Reviewing a minibinder against a Rhodococcus phosphopantetheine-binding protein

A phenylalanine on one of the target's helices is the landmark of this site, with several binder side chains gathered around its ring. The target is a phosphopantetheine-binding protein from Rhodococcus sp. BP22, possibly a single domain of it, and the binder has 84 residues.

Target sequence: PELGRKSEFRSPETVQQQKIADVFTELLDGRRIGIDESFFDLGGNSLVATRLVARVNAELGTGLRVLDLFEAPTIEELALRAESSEARGVRPVLGVVERPSVIPLS

Starting binder: NPPKPYAEMSPAERRREHKFNMALFLYEHFEEAKRNGGRFSPVTEATLRELLTPRQLRELRRMVREAEGESRSTLVRRFMRMLD

Computed backbone of the complex, before any changes:
Amino acid sequence: PELGRKSEFRSPETVQQQKIADVFTELLDGRRIGIDESFFDLGGNSLVATRLVARVNAELGTGLRVLDLFEAPTIEELALRAESSEARGVRPVLGVVERPSVIPLS
Amino acid sequence: NPPKPYAEMSPAERRREHKFNMALFLYEHFEEAKRNGGRFSPVTEATLRELLTPRQLRELRRMVREAEGESRSTLVRRFMRMLD
Repeated sequence: PELGRKSEFRSPETVQQQKIADVFTELLDGRRIGIDESFFDLGGNSLVATRLVARVNAELGTGLRVLDLFEAPTIEELALRAESSEARGVRPVLGVVERPSVIPLS
Repeated sequence: NPPKPYAEMSPAERRREHKFNMALFLYEHFEEAKRNGGRFSPVTEATLRELLTPRQLRELRRMVREAEGESRSTLVRRFMRMLD
């Protein structure tokens, strides 16, 4: 048993975090990965980074870019980016200026 | 400074780490392009277009054409500055 690990290992807490964790595990090493561990500290490189982003997008239906992994390199951070990416990707229709037609509800 | 895990970094330290990892990524592809007649592969081109602004990509291409004999540390610092 390994006793030298951080005082709190952090497991996935959401379905999205779990799906991303499964991709990390498959592509990096198969060991348990805490949601606050950086892809790059775990040995990730440019080829694996590209594959990871593509696989996460396929599993979650999102529009992450490789830049997102560099700026959000942990499972926890990337899951938040994935949520934001999906929200941005859902803009309806057209960017038409749409006035609030209004019902300024209480 | 002693190395520390990402989880223990402050937000400012994390931003520097993000940029440093991007600079290392650029360095690796820069070196590959130098060995490949100054060209990036189509897969690398697509990735770079996602990662960099058009201005940054133009600067990277210029560096591939012009840089001669610069050390890894010099190039990584130039990439850090290019990224902010």

That phenylalanine is the target's Phe70. All structures and binding effects here are computed, and none has been tested by experiment. Each mutant carries swaps in the binder and is compared with the best design so far.

The first mutant pairs F25L and T47V. The binder's Phe25, on helix 1, rests against the target's Ser46 and Phe70, and its Thr47, on helix 2, against Val66. With these swaps, predicted binding appears diminished. Leu25 keeps both partners, while Val47 leaves Val66 and only grazes Ser46 and Thr50. Leucine may cover the surface less well than a ring, though either swap could be responsible.

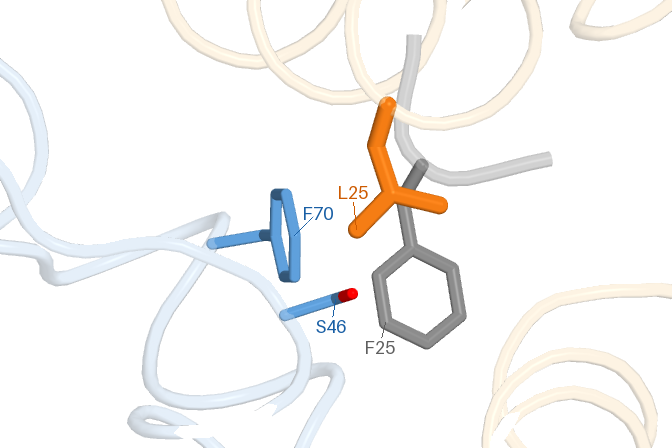
F25L beside the target's Ser46 and Phe70, with the old side chain gray, the new one orange and target residues blue. These views use one predicted model apiece and draw its polar contacts as dashes; only those that persist from model to model count as bonds in the text.

Next come Y6K and L51Y. The binder's Tyr6, in the opening loop, packs against the target's Ser38, Pro73, Thr74 and Glu77, hydrogen-bonds to Glu77 and makes a backbone hydrogen bond with Asp41. Its Leu51 touches Leu67 and Phe70. The swaps are predicted to impair binding severely. The pose shifts, Lys6 retains only Pro73, and Tyr51 trades Leu67 for Val66. A flexible lysine probably cannot replace the ring's broad packing.

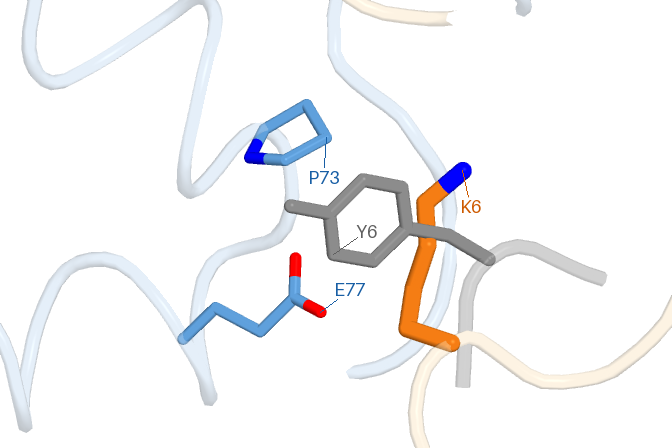
Y6K near the target's Pro73 and Glu77, with the old binder laid onto the new pose.

Y6E changes the same tyrosine, while H18L replaces a helix 1 histidine lying against the target's Phe70, Glu71 and Pro73. With both included, the binder is expected to fall far below the best design so far. No reliable pose emerges. Glutamate may be repelled by the target's acidic Asp41 and Glu77.

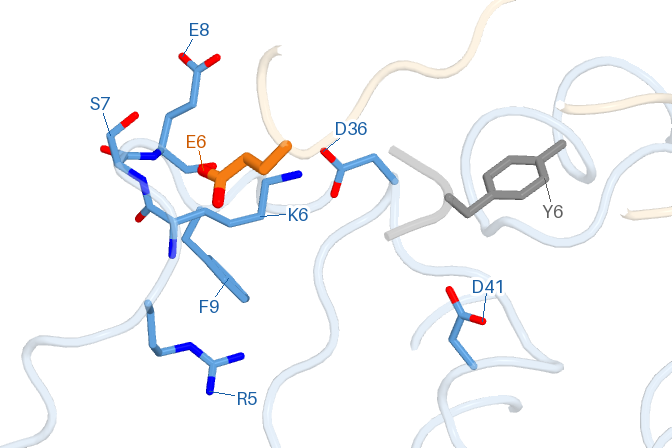
Y6E laid onto the earlier pose, with target residues including Asp36 and Asp41.

Y6F removes the tyrosine's hydroxyl, and A7G removes the neighboring methyl that touches the target's Asp36. In the model, the pair strongly disfavors complex formation. The binder's placement becomes uncertain. Phenylalanine cannot hydrogen-bond to Glu77 and glycine may loosen the loop, but the two effects cannot be separated.

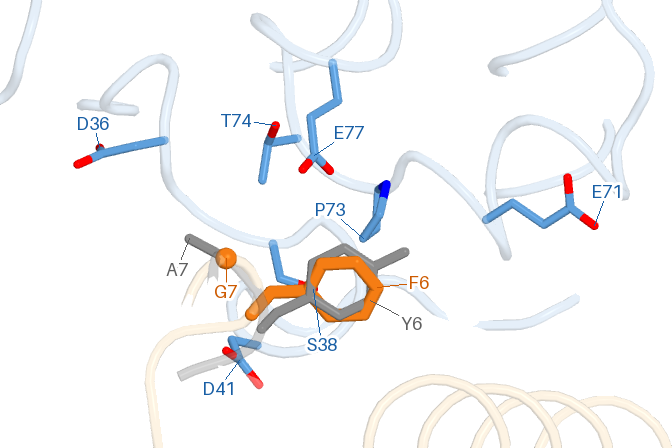
Y6F and A7G with the target's Asp36, Pro73 and Glu77.

M22Y replaces a methionine resting on the target's Phe70, and E50D shortens a glutamate that hydrogen-bonds to the target's Val66 backbone. Modeled binding appears weakened. Tyr22 adds contact with Leu67, but Asp50 merely brushes Arg65 and the binder's Leu51 loses Phe70. Aspartate is probably too short to reach the backbone.

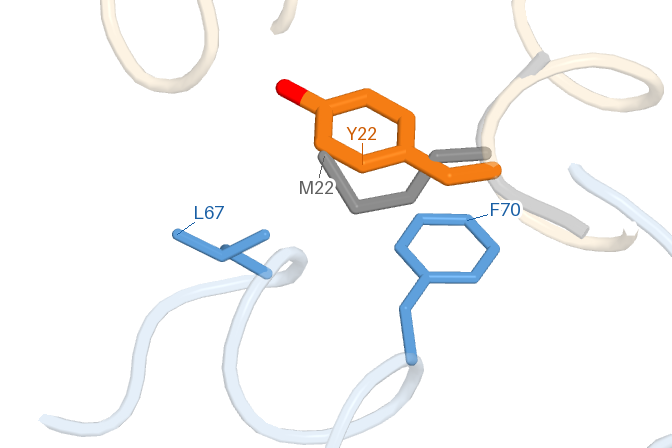
M22Y beside the target's Leu67 and Phe70.

M22K and T47V alter the binder's contacts with the target's Phe70 and Val66, respectively. Together they improve predicted binding, and both are carried forward. Lys22 still lies on Phe70 and adds a salt bridge to Glu71, while Val47 stays on Val66 this time. Lysine's greasy stem and charged tip plausibly suit a ring beside an acid.

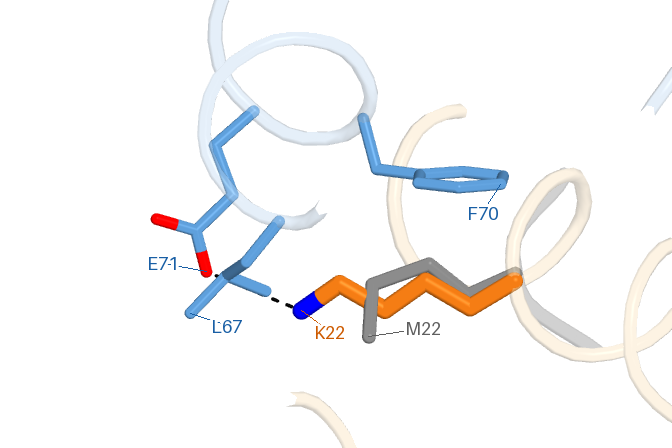
M22K with the target's Leu67, Phe70 and Glu71.

The next mutant combines P5D, E17Q, F25H and L51F. The binder's Pro5 skims the target's Asp41, its Glu17 sits near that same negative charge, and its Phe25 and Leu51 both meet Phe70. Carrying these swaps, the binder is expected to lag far behind. It finds no dependable pose. Changing two hydrophobic contacts may outweigh any relief of charge repulsion.

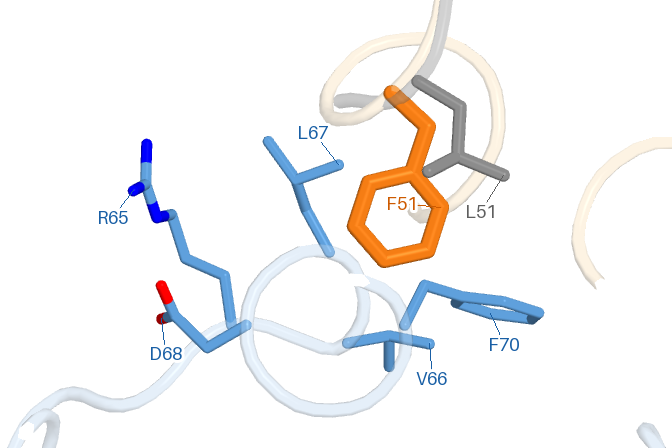
L51F laid onto the earlier pose, near the target's Val66, Leu67 and Phe70.

T53S and Q56K change a loop residue and a helix 3 residue, neither in steady contact with the target. The computation suggests they favor complex formation, and both are kept. The new side chains make no lasting contact either, so the interface does not explain the gain.

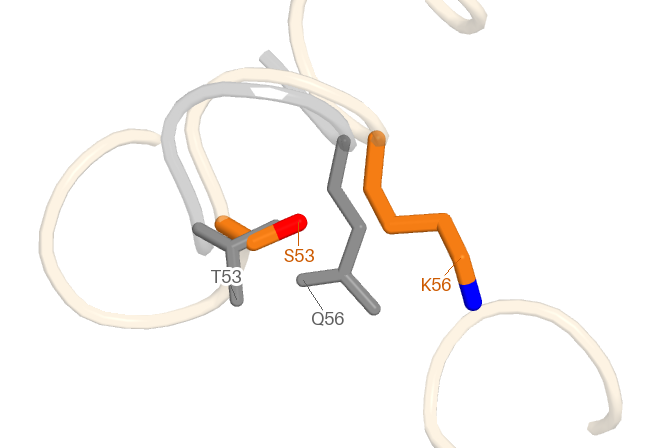
T53S and Q56K, with no target residue close enough to be drawn.

E45L changes a helix 2 residue with no regular partner. E50Q neutralizes the glutamate that now packs on the target's Arg65 and hydrogen-bonds to the backbone of Val66 and Leu67. Predicted binding appears essentially unaffected, and neither swap is adopted. Leu45 stays clear and Gln50 preserves every contact, suggesting that reach matters more than charge.

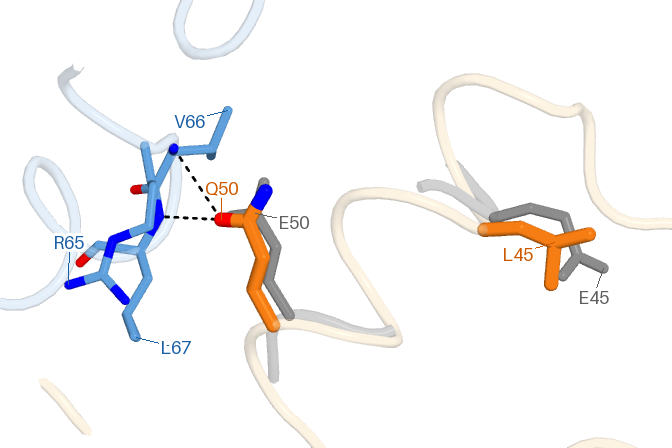
E50Q and E45L, with the target's Arg65, Val66 and Leu67.

R14Q replaces an arginine salt-bridged to the target's Glu77, and N21R an asparagine lying against its Phe40 and Phe70. They have little effect on predicted binding and are set aside. Gln14 loses the bridge, while Arg21 keeps both rings. The bridge may be dispensable, unless Arg21 compensates.

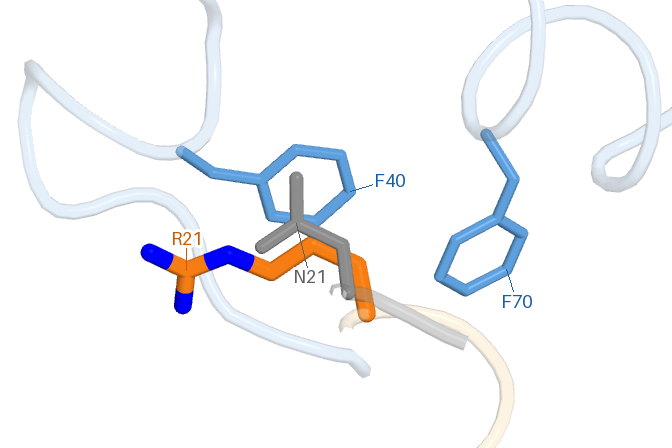
N21R with the target's Phe40 and Phe70.

H18R and F25K put positive charges in place of two binder rings that touch the target's Phe70. With them, the binder is predicted to underperform the best design so far by a wide margin. No convincing complex forms, perhaps because burying charges against this hydrophobic patch is costly.

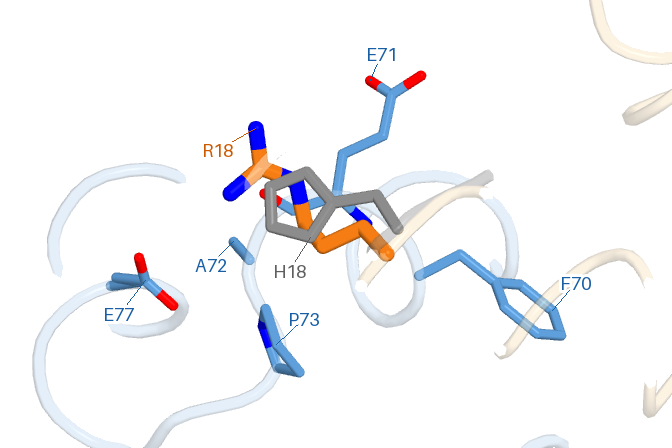
H18R laid onto the earlier pose, near the target's Phe70, Glu71 and Pro73.

R14T, F25Y, E28D and E50L arrive together. The old residues respectively pair with the target's Glu77, pack on Ser46 and Phe70, graze Ser46, and bond to the Val66 and Leu67 backbone. The set likely disfavors complex formation heavily, according to the model. The pose is unresolved. Leucine cannot make the side-chain hydrogen bonds of position 50, which is one possible cause among several.

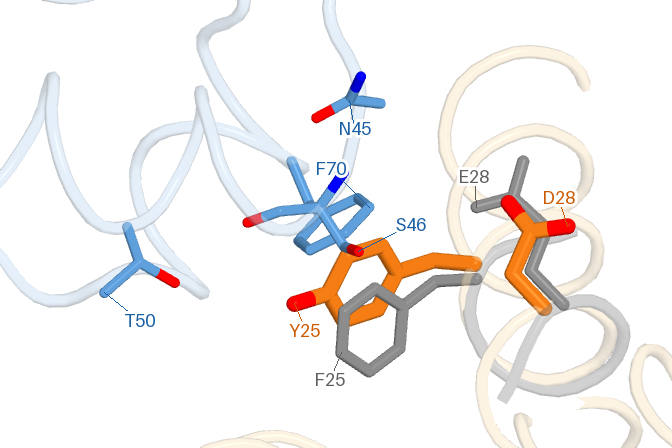
F25Y and E28D laid onto the earlier pose, near the target's Asn45, Ser46 and Phe70.

Another mutant combines Y6W, E17S, K22F and E50D, replacing binder residues beside the target's Glu77, Asp41, Glu71 and Val66, respectively. Predicted binding appears greatly diminished. No trustworthy pose remains to inspect, although tryptophan lacks tyrosine's hydroxyl, phenylalanine cannot form a salt bridge, and aspartate again shortens position 50.

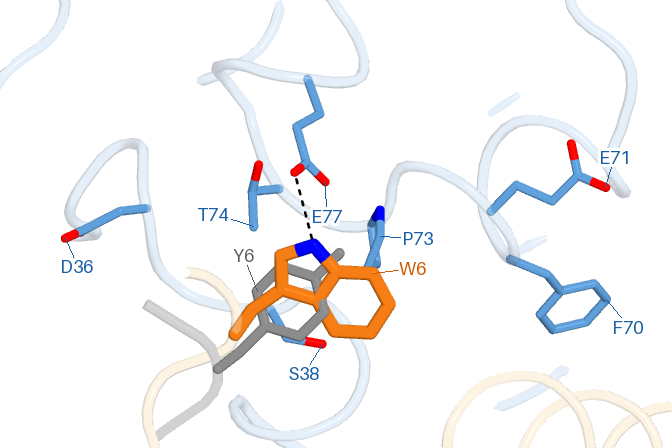
Y6W with the target's Ser38, Pro73, Thr74 and Glu77.

H18M, H29Y, E50Q and M82L follow. The binder's His18 touches the target's Phe70, Glu71 and Pro73, His29 hydrogen-bonds to Ser46, Glu50 holds the Val66 and Leu67 backbone, and Met82 has no steady partner. These swaps improve computed binding, and all are carried forward. Met18 keeps Phe70 and Glu71, Tyr29 packs on Ser46, and Gln50 retains its bonds. The binder's Phe25 gains Phe40, Asn45 and Ala49, while its Lys22 loses Glu71. Fuller packing around Phe25 may explain the gain, but no single swap can be credited.

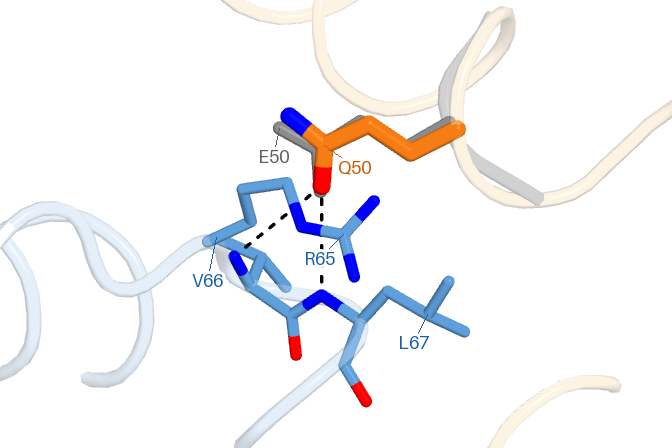
E50Q with the target's Arg65, Val66 and Leu67.

F25E and Y29N replace the two binder rings flanking the target's Ser46. With both present, the binder is expected to trail far behind. Its position cannot be modeled with confidence. A carboxylate probably fits poorly among the target's Phe40, Ala49 and Phe70.

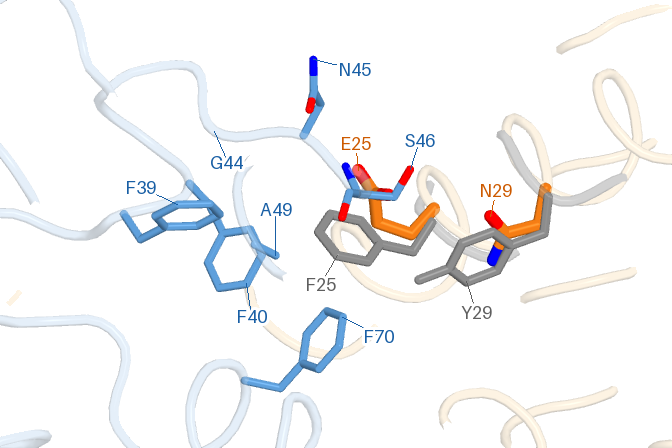
F25E and Y29N laid onto the earlier pose, near the target's Phe40, Ser46 and Phe70.

Y6M changes the loop tyrosine bonded to the target's Glu77, and M18L the methionine on Phe70 and Glu71. The pair is predicted to disfavor complex formation. Met6 keeps Ser38 and the Asp41 hydrogen bond and gains Phe40, but loses Pro73, Thr74 and Glu77. Leu18 trades Glu71 for Phe40. Hydrophobic bulk alone seems an incomplete substitute for tyrosine.

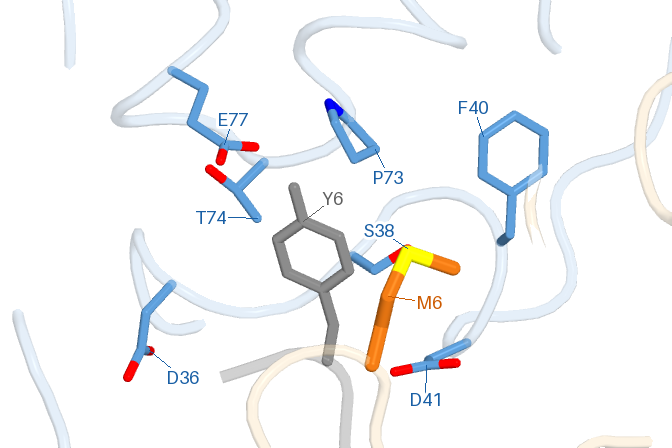
Y6M with the target's Ser38, Phe40, Asp41 and Glu77.

P2Y, M18I, K22R and V47A replace a proline grazing the target's Asp41, two residues on its Phe70, and the valine on its Val66. Modeled binding appears sharply reduced. Ile18 and Arg22 keep their partners, Tyr2 has none, and Ala47 scarcely reaches Thr50 and Val66. Lost packing at position 47 may contribute, though it hardly explains so large a drop.

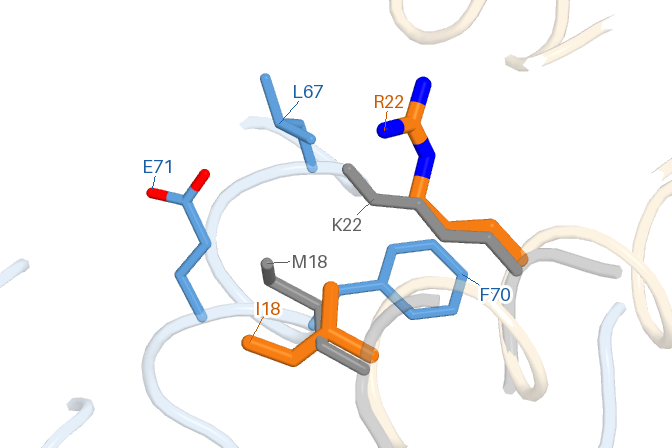
M18I and K22R with the target's Leu67, Phe70 and Glu71.

Q50E restores a charge beside the target's Arg65, and L51I reshapes the leucine on its Leu67 and Phe70. The swaps have no clear effect on predicted binding and are not kept. Both residues retain their contacts, as might be expected of similarly sized replacements.

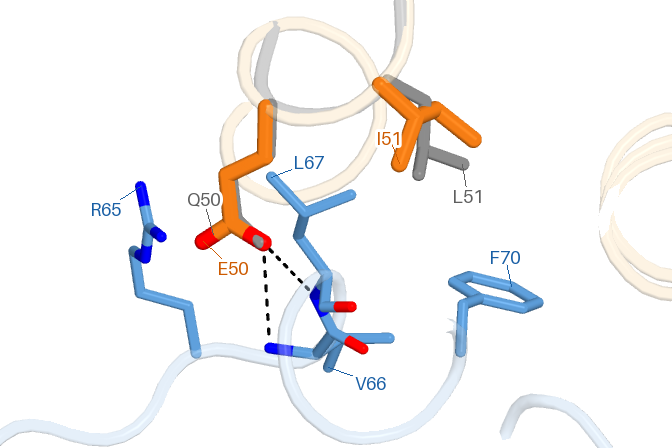
Q50E and L51I with the target's Arg65, Val66, Leu67 and Phe70.

Y29V and L51V shrink the binder residues resting on the target's Ser46 and on its Leu67 and Phe70. With these included, the binder is predicted to fall well short of the best design so far, a large loss. The valines only skim Ser46 and Phe70, and the binder's Phe25 loses Phe40 and Asn45. Valine is probably too short to maintain this packing.

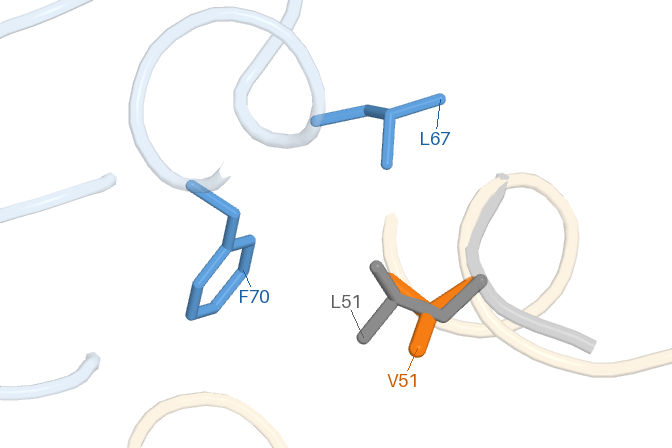
L51V beside the target's Leu67 and Phe70.

The best design overall carries H18M, M22K, H29Y, T47V, E50Q, T53S, Q56K and M82L. It is predicted to bind far better than the start, with a confidently modeled interface.

Final binder: NPPKPYAEMSPAERRREMKFNKALFLYEYFEEAKRNGGRFSPVTEAVLRQLLSPRKLRELRRMVREAEGESRSTLVRRFMRLLD

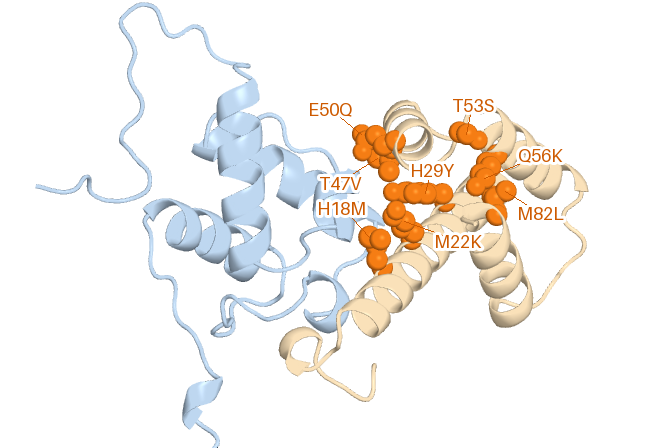
The final complex, with the target pale blue, the binder pale orange and side chains that differ from the start as orange spheres.

The predictions favor surrounding the target's Phe70 with nonpolar surface from the binder's Met18, Phe25, the stem of Lys22, and leucine or isoleucine at 51, with asparagine or arginine tolerated at 21. They favor tyrosine at binder position 6, packing on the target's Pro73 and hydrogen-bonding to Glu77. Binder position 50 suits glutamine or glutamate, long enough to reach the Val66 and Leu67 backbone. Valine at 47 covers the target's Val66, while the binder's Tyr29 and hydrogen-bonding Glu28 meet its Ser46. The salt bridges from binder positions 14 and 22 seem less important.

Every mutant replacing the binder's Tyr6 or Phe25 has weaker predicted binding, as does every one shortening position 50 to aspartate or shrinking 29, 47 or 51. These are the changes to avoid, bearing in mind that each came with other swaps and its individual cost is an inference.